The surface this binder covers, on a DUF4157 domain-containing protein from Actinomycetes, combines nonpolar and aromatic side chains on helices and strands with several loops, some of them carrying arginines. The binder is a 77-residue minibinder with four helices.

Target sequence: MAGRWHVARTLLTAVNGTTGAGLLLALITRTRVRRGRDGVLIAEGWRLPMPPASCFTVGSVIITRRSAEWLLAEERAALLAHESRHAGQYAVLGPLFWPAYWVACGWSFTATGSYGVRNFFERHAGLKDGGYPEDLPLRPWLQRLKR

Starting binder sequence: DRLLRRQSRVLKEAGRAIFAAAGPEAARLYEEFLDNDDDDDDSEEAERRRAYLKDQSAFYFPFFFFLIFFVALLDLQ

The predicted pose of the binder on its target:
Amino acid sequence: MAGRWHVARTLLTAVNGTTGAGLLLALITRTRVRRGRDGVLIAEGWRLPMPPASCFTVGSVIITRRSAEWLLAEERAALLAHESRHAGQYAVLGPLFWPAYWVACGWSFTATGSYGVRNFFERHAGLKDGGYPEDLPLRPWLQRLKR
Amino acid sequence: DRLLRRQSRVLKEAGRAIFAAAGPEAARLYEEFLDNDDDDDDSEEAERRRAYLKDQSAFYFPFFFFLIFFVALLDLQ
Repeated sequence: MAGRWHVARTLLTAVNGTTGAGLLLALITRTRVRRGRDGVLIAEGWRLPMPPASCFTVGSVIITRRSAEWLLAEERAALLAHESRHAGQYAVLGPLFWPAYWVACGWSFTATGSYGVRNFFERHAGLKDGGYPEDLPLRPWLQRLKR
Repeated sequence: DRLLRRQSRVLKEAGRAIFAAAGPEAARLYEEFLDNDDDDDDSEEAERRRAYLKDQSAFYFPFFFFLIFFVALLDLQ
């Protein structure tokens, strides 16, 4: 069953254009694209100062500041799984993922002061696997500052 | 590469503006991120800093991708 999903995910992100967007992003930032696992691609060596993340996903392209070997290592299996679940979100929603993610960010921020902790898409991908705290809505200084 | 350096400058300026608006602590942590040789930095502190900055900038991720594309388009002019 999982193998059919990985093929469908790859095909859907290719057809809906989000993998194309990821590949274009890698091309214009000179980020080398390598073959990943389970039908995803890895663009390695991200050198721009934003986003300030170890890796992020566009379509079926997972972009990392480190090497593909670093991301594919057993120690990063949870992180790779997290980013692969984002590829599934791109497969389901296509380019509509971006406005939907924005809405989820807004909700999470108004509820907690964090764009990610209560973001549906980040929770679906696995908050802990992506480096987010799972149970701490601790941004009270943001709520106090807004007063 | 000329394009990469321009993209880096534009994104750095945008990042500084975003984190300055978020507060002085966020701005300080972003400056530490920029100054840190973080290609190999796996320390718990460095990972917490990256996670915090990622969360504080998550709303702006599509904007950063648009800026990267826009700078590339202008460079062709």

At the outset, the binder's first three helices gather around the target loop running from L48 to S54. Its acidic loop meets target R66, and its fourth helix lies across target L24, L25, I28, F56 and W102.

All structures and binding outcomes here are computed, and none has been checked by experiment. In each step a script makes a few swaps in the incumbent, the best design so far. Swaps always name binder residues.

## Step 1: Q7L/A22V/F70R

The Q7L/A22V/F70R variant is predicted to bind about as well as the incumbent, here the starting design, which stays. In helix 1, leucine rests against target L48 just as glutamine does. Binder positions 22 and 70 have no steady hold on the target before or after. Nearby contacts shuffle, with binder K12 gaining target P49 and binder I68 losing target I28 and L48, to no clear net effect.

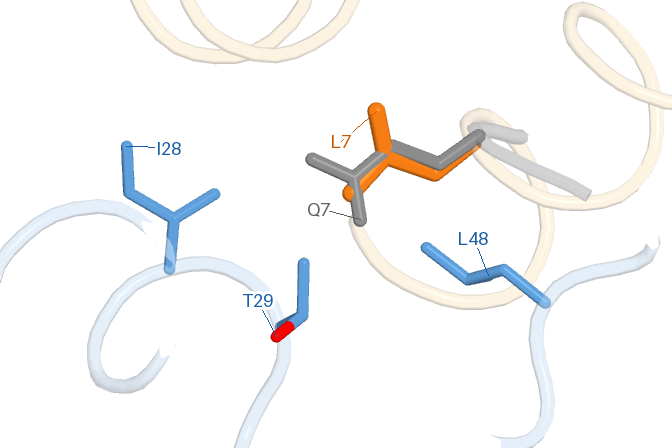
Q7L near target I28, T29 and L48, with the old side chain in gray, the new one in orange and target residues in blue. Dashes in these pictures mark polar contacts in a single prediction; only those that persist from model to model count as bonds in the text.

## Step 2: D39A/P62L

For D39A/P62L, the predicted outcome is a gain of affinity. Binder loop position 39 hydrogen-bonds to target R66 through its backbone, so alanine keeps that bond. In helix 4, the proline lies against target W102, whereas the leucine meets W98, and neighbouring binder F61 moves from target P51 to F56. Leucine suits both a helix and a tryptophan's nonpolar face, but the two swaps cannot be judged separately. Both are carried forward.

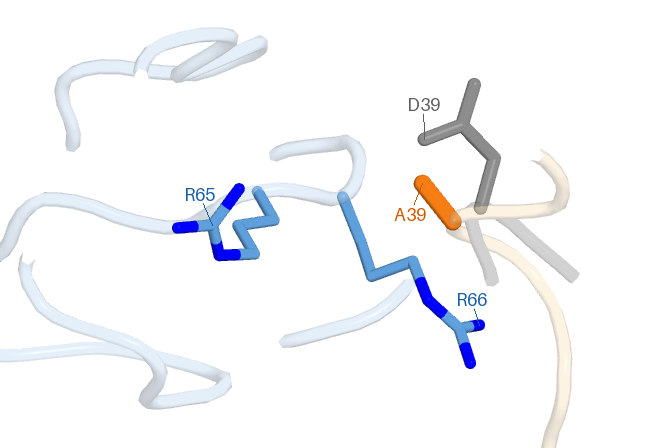
D39A beside target R65 and R66.

## Step 3: K54I/L62F

With K54I/L62F, modelled binding comes out weaker than for the incumbent. Binder K54, in helix 3, touches target A53 and Y132 and forms a salt bridge with E83. Isoleucine keeps A53 and adds P52 but loses the other partners. At binder position 62, phenylalanine meets the same target W98 as leucine. A branched, uncharged residue may fit poorly at 54, or the larger ring at 62. Neither is kept.

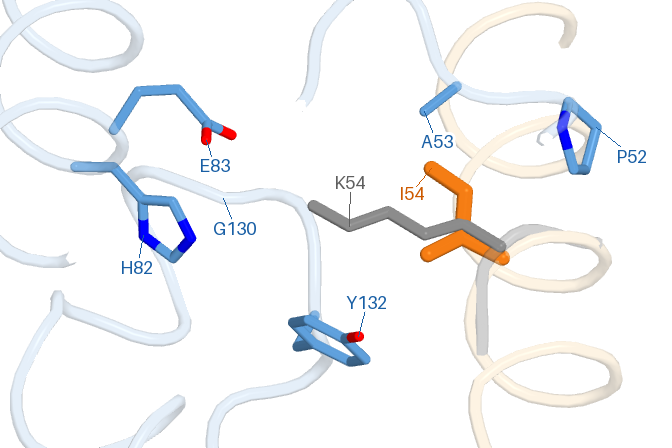
K54I among target P52, A53, E83 and Y132.

## Step 4: L3F/L11Q/F64Y

It would seem that L3F/L11Q/F64Y leaves predicted affinity lower, so the incumbent stands. Binder F3 settles on target I28, which leucine only grazes, and binder Y64 adds target P51 to its contact with M50. However, binder L11 sits against target L48, P49 and M50, and glutamine gives up L48. Binder Y30 also loses its hydrogen bond to the target P49 backbone. A polar amide on this greasy patch is a plausible cost.

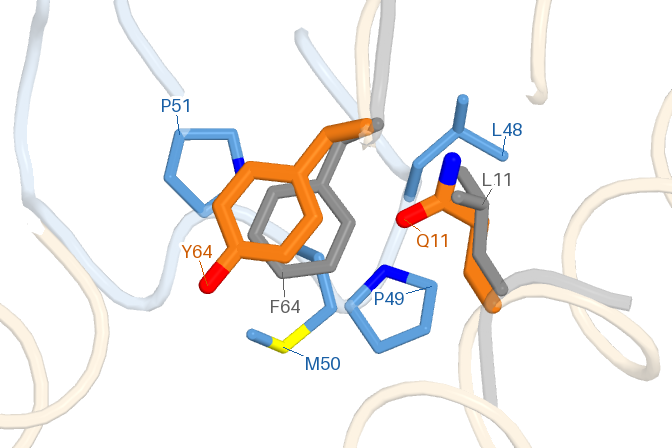
L11Q and F64Y around target L48, P49, M50 and P51.

## Step 5: K54Y/F61V/F65L

The K54Y/F61V/F65L variant is expected to bind less tightly than the incumbent and is dropped. Tyrosine at binder position 54 lies on target P51 and A53, abandoning Y132 and E83. In helix 4, valine at 61 no longer reaches target F56, while leucine at 65 keeps target L25. A bulkier residue at 54 and two smaller ones on helix 4 could each disturb the fit.

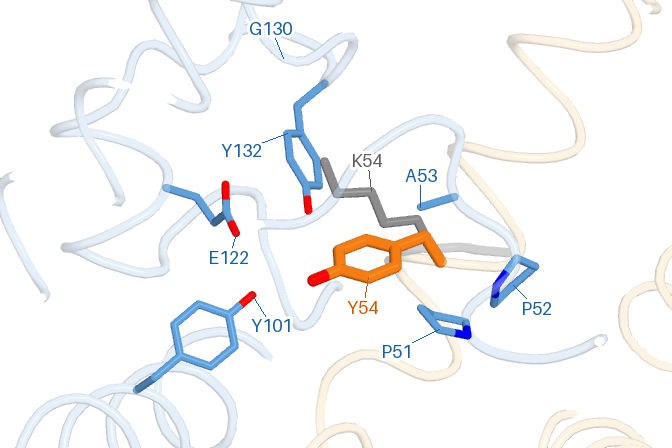
K54Y with target P51, A53 and Y132 among its surroundings.

## Step 6: L11K/F59L

For L11K/F59L, the predicted outcome is a large loss of affinity, and the pair is discarded. In the incumbent, binder L11 covers target L48, P49 and M50, and binder F59, in the loop before helix 4, touches target W102 and Y115. The variant cannot be placed on the target with confidence, so its contacts are unknown. Burying lysine's charge against nonpolar residues is a likely penalty, though F59L may contribute.

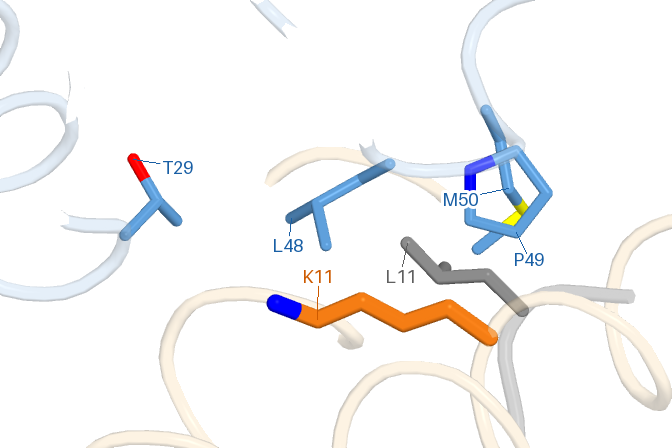
L11K near target T29, L48, P49 and M50.

## Step 7: Q7I/D37M/F59P

With Q7I/D37M/F59P, binding is predicted to be stronger than for the incumbent. Binder I7 keeps the contact with target L48. In the acidic loop, D37 has no steady partner, but methionine reaches target L48 and P49, and binder L34 joins it on P49. Proline at 59 retains target Y115 and releases W102. More nonpolar cover on the target loop is an attractive explanation, and proline may stiffen the binder's turn, but no swap is tested alone. All three enter the incumbent.

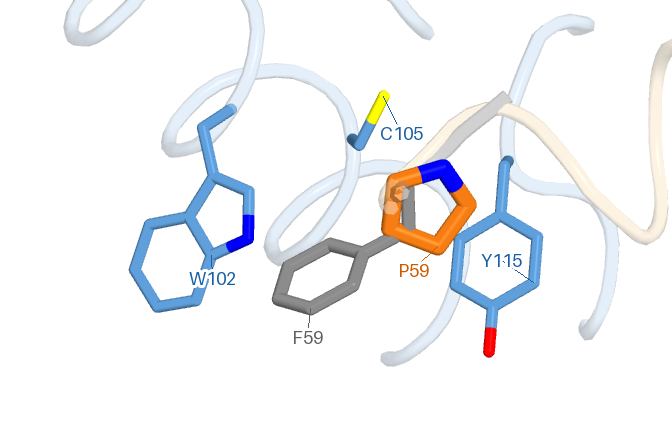
F59P beside target W102, C105 and Y115.

## Step 8: K54W/A58F

It would seem that K54W/A58F leaves predicted affinity far lower, and the incumbent stays. Both swaps enlarge helix 3. Tryptophan spreads over target P51, P52 and A53, where lysine here touches just A53. Phenylalanine trades alanine's contact with target Y115 for Y101 and E122. Meanwhile binder D55 slips off target Y132, and binder D40 off target R66. The rings probably crowd the interface: touching more residues need not mean fitting better.

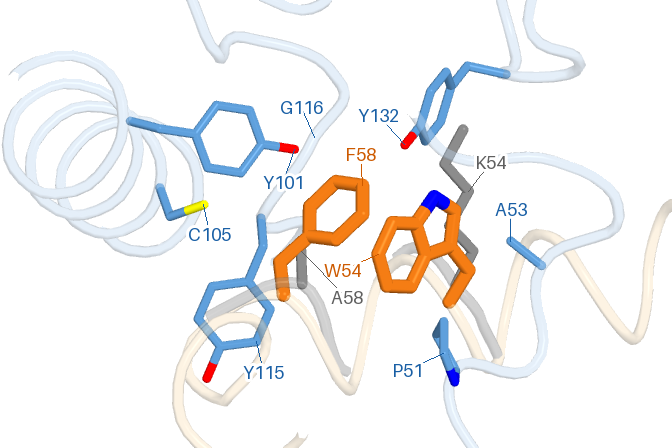
K54W and A58F among target P51, A53, Y101, Y115 and Y132.

## Step 9: F33R/L62Y

The F33R/L62Y variant is predicted to bind less tightly than the incumbent and is set aside. Binder F33, in helix 2, lies against target P49, P52 and R65. Arginine keeps P52 and hydrogen-bonds to the P49 backbone, but brings its positive charge close to R65. Binder Y30 and L34 both lose their hold on target P49. Binder Y62 adds target F97 and Y101 to W98. Charge repulsion may matter, although this is also another unfavourable result with a ring at 62.

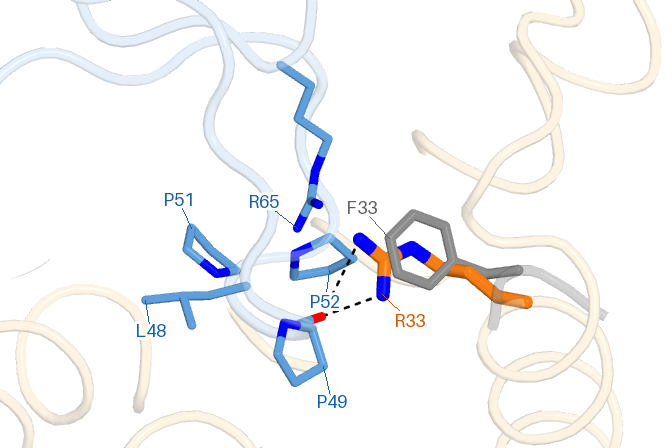
F33R near target P49, P52 and R65.

## Step 10: L11F/F33Q

For L11F/F33Q, the predicted outcome is a steep loss of affinity, so neither swap survives. Binder F11 touches the same target L48, P49 and M50 as leucine. Binder Q33 hydrogen-bonds to the target P52 backbone but gives up the ring's packing on P49, P52 and R65. Again binder Y30 and L34 let go of target P49. Together with step 9, this suggests that a hydrogen bond does not replace an aromatic face at 33, though extra bulk at 11 may also hurt.

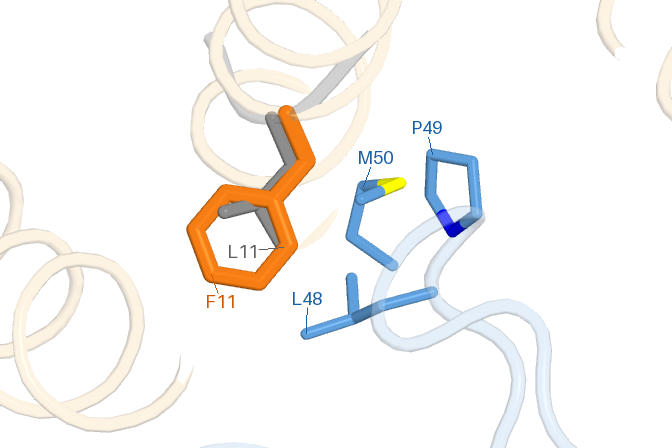
L11F against target L48, P49 and M50.

## Step 11: L4Y/F19Y

With L4Y/F19Y, computed binding comes out weaker than for the incumbent, which remains. Both sites are in helix 1. Binder position 4 keeps target T29 and exchanges R30 for L48, while position 19 stays on target M50. Neither new hydroxyl finds a hydrogen bond on the target, which could be costly, but the contacts offer no clear explanation.

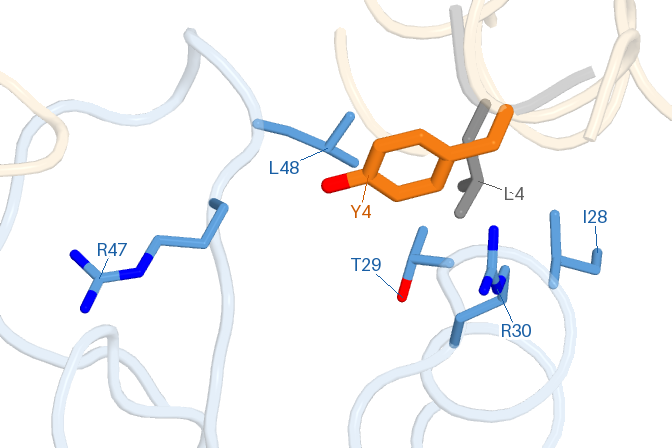
L4Y near target T29, R30 and L48.

## Step 12: L11Y/D40E

It would seem that L11Y/D40E leaves predicted affinity lower, and the pair is not kept. Binder Y11 still covers target L48, P49 and M50, and binder E40 preserves aspartate's salt bridge with target R66. The losses appear on helix 4, where binder F65 leaves target F56 and binder I68 leaves target W46, although both find other partners. A larger residue at 11 may shift how the helices sit, whereas the acid swap looks conservative.

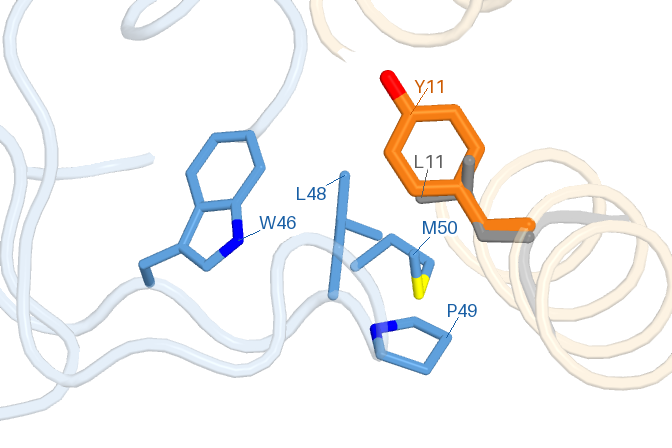
L11Y beside target W46, L48, P49 and M50.

## Step 13: S57A/F61Q

The S57A/F61Q variant is expected to bind more tightly than the incumbent and replaces it. In helix 3, serine only brushes target M50 and P52, while alanine sits against P52. In helix 4, binder F61 packs against target F56 and W98, while glutamine makes only glancing contact with F56, T57, Y90 and Y101. Alanine favours helices and suits proline's nonpolar ring, and glutamine may be comfortable near polar hydroxyls. The contacts alone do not explain why losing the aromatic packing is affordable.

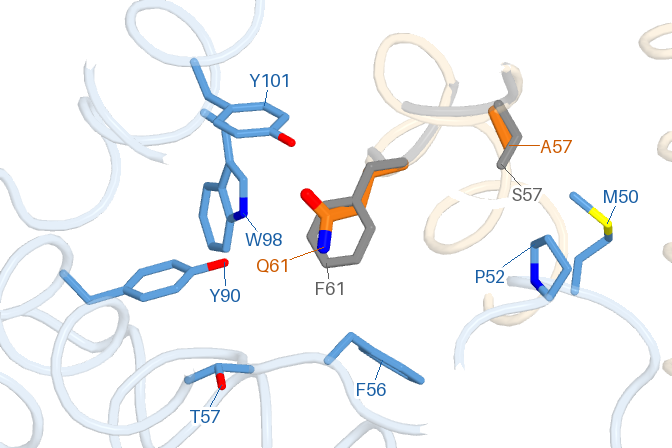
F61Q and S57A among target P52, F56, T57, Y90, W98 and Y101.

## Step 14: L53V/F69L

For L53V/F69L, the predicted outcome is a loss of affinity, leaving the incumbent in place. Valine at binder position 53 still meets target P52. Binder F69, in helix 4, spans target L24, L25 and I28, but leucine merely skims I28. Binder R50 also loses its hydrogen bond to target S54, and binder F19 its contact with target M50. Leucine seems too small for this patch, though valine's weaker liking for helices could add to the loss.

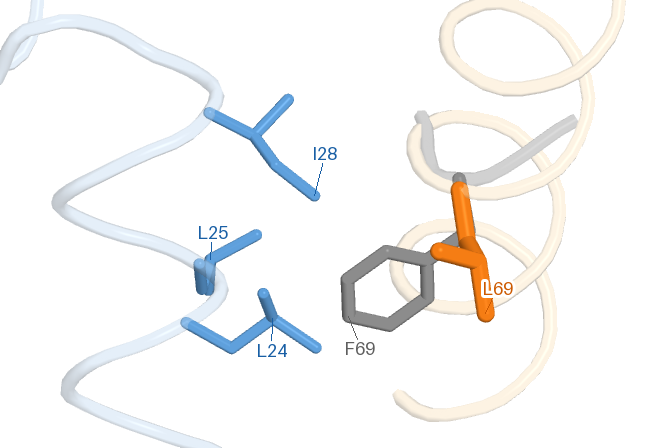
F69L facing target L24, L25 and I28.

## Step 15: I18L/L29Q/L74E

With I18L/L29Q/L74E, modelled binding comes out about equal to the incumbent's, and the swaps are not adopted. These binder positions, in helices 1, 2 and 4, make no steady contact with the target in either form. Binder L34 loses target P49 without evident cost. Positions away from the interface appear to accept polar or charged side chains.

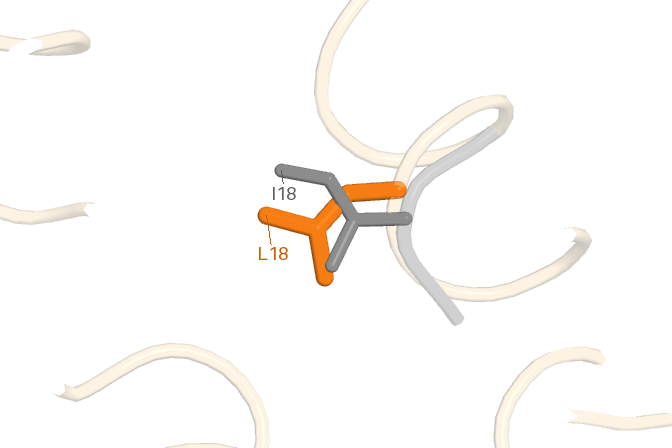
I18L, with no target residue close enough to be drawn.

## Step 16: V10A/A22V

It would seem that V10A/A22V leaves predicted affinity where it was, so the incumbent is unchanged. One helix 1 side chain shrinks and another grows, but neither engages the target before or after, which probably explains the tie.

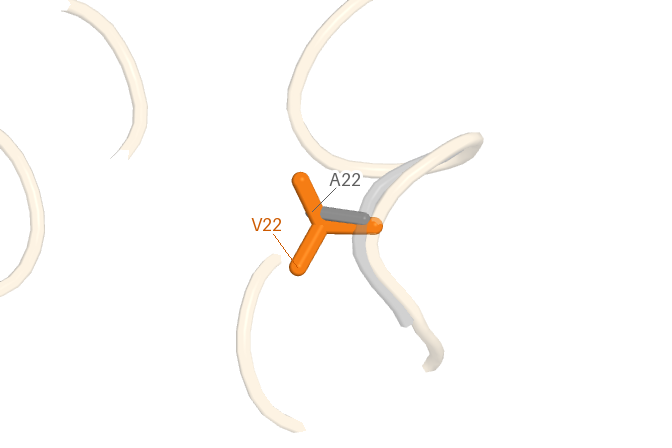
A22V, with no target residue near enough to show.

## Step 17: L29Q/D35E/L74E

The L29Q/D35E/L74E variant is predicted to bind about as well as the incumbent, which stays. As in step 15, binder positions 29 and 74 remain off the target, and so does 35 in helix 2, with either acid. Binder A58 gains a contact with target Y115, to no clear benefit.

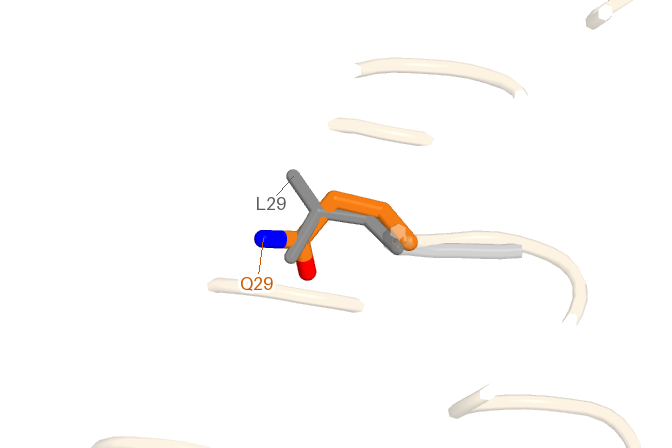
L29Q, with no target residue within drawing range.

## Step 18: F33W/D40E

For F33W/D40E, the predicted outcome is essentially no change in affinity, and the incumbent is retained. Binder W33 keeps an aromatic face on target P52 and R65 and hydrogen-bonds to the P49 backbone, a bond that binder Y30 loses. Binder E40 touches target R66 without the salt bridge, while binder D38 gains one with target R65. The tie supports a preference for a ring at 33. It also points to L11Y as the likelier cost in step 12, which shares D40E.

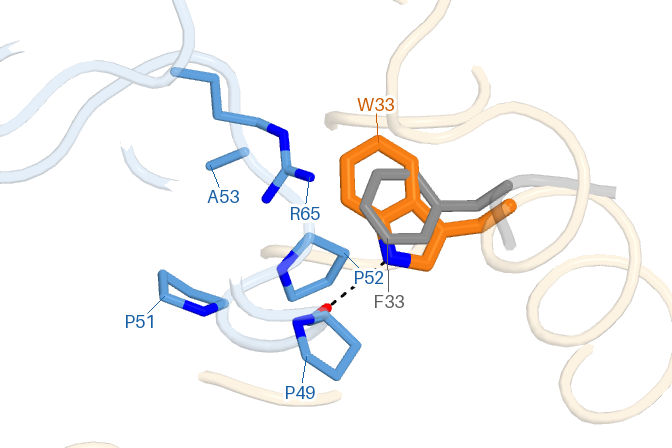
F33W near target P49, P52 and R65.

## Step 19: D40F/K54S

With D40F/K54S, predicted binding comes out about level with the incumbent, so neither swap is carried forward. Binder F40 lies against target R66 but cannot form a salt bridge. Binder S54 keeps target A53, losing lysine's contact with Y132 and its hydrogen bond to the G130 backbone, while binder E47 gains a hydrogen bond to target S54. Lysine's own contacts thus look dispensable. Any cost of isoleucine, tyrosine or tryptophan at 54 more likely comes from their bulky shapes.

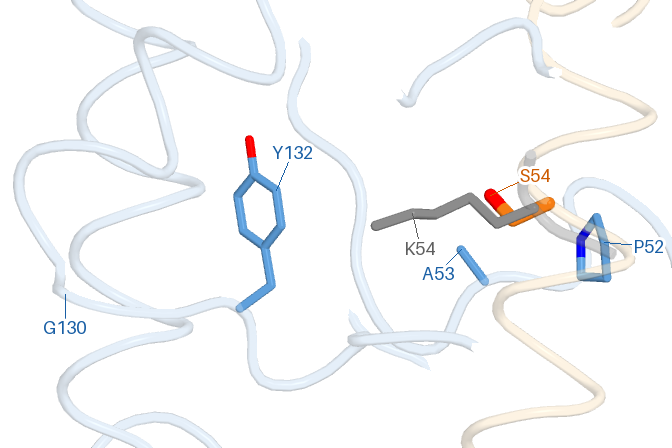
K54S beside target P52, A53, G130 and Y132.

## The resulting design

The best design overall comes from step 13 and carries Q7I/D37M/D39A/S57A/F59P/F61Q/P62L. It is predicted to bind far better than the start, with a confidently modelled interface.

Final binder sequence: DRLLRRISRVLKEAGRAIFAAAGPEAARLYEEFLDNMDADDDSEEAERRRAYLKDQAAPYQLFFFFLIFFVALLDLQ

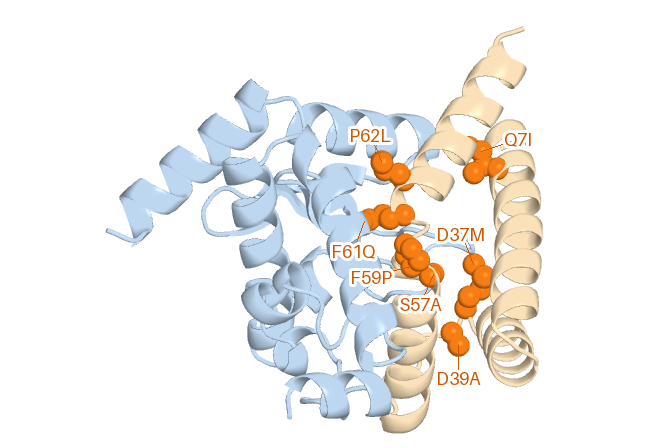
The whole final complex, with the target in pale blue, the binder in pale orange and side chains that differ from the start as orange spheres.

## What this target wants from a binder

Because swaps come in groups, single-position preferences are inferences. The predictions chiefly favour close nonpolar cover of the target loop from L48 to P52, supplied by binder I7, L11, F19, Y30, F33, M37, L53 and A57. Position 11 looks best as leucine, since every variant with a polar, charged or aromatic replacement fares worse. Position 33 appears to need a ring, either phenylalanine or tryptophan.

On binder helix 4, the predictions favour a large nonpolar F69 over target L24, L25 and I28, alongside F65, and leucine rather than a ring at 62 against target W98. Glutamine at 61 and proline at 59 both belong to improved designs.

Polar contacts complete the modelled interface: binder D1 pairs with target R30, binder D42 with target R66, binder R50 with target S54, and binder D55 with target S114 and the adjoining backbone. None of these binder residues is varied, while the salt bridge from binder D40 seems optional.

The predictions argue against bulky side chains at binder positions 54 and 58, positive charge next to target R65, and polar groups buried against target L48 and M50. Swaps at binder positions 10, 18, 22, 29, 35 and 74, away from the target, make little predicted difference.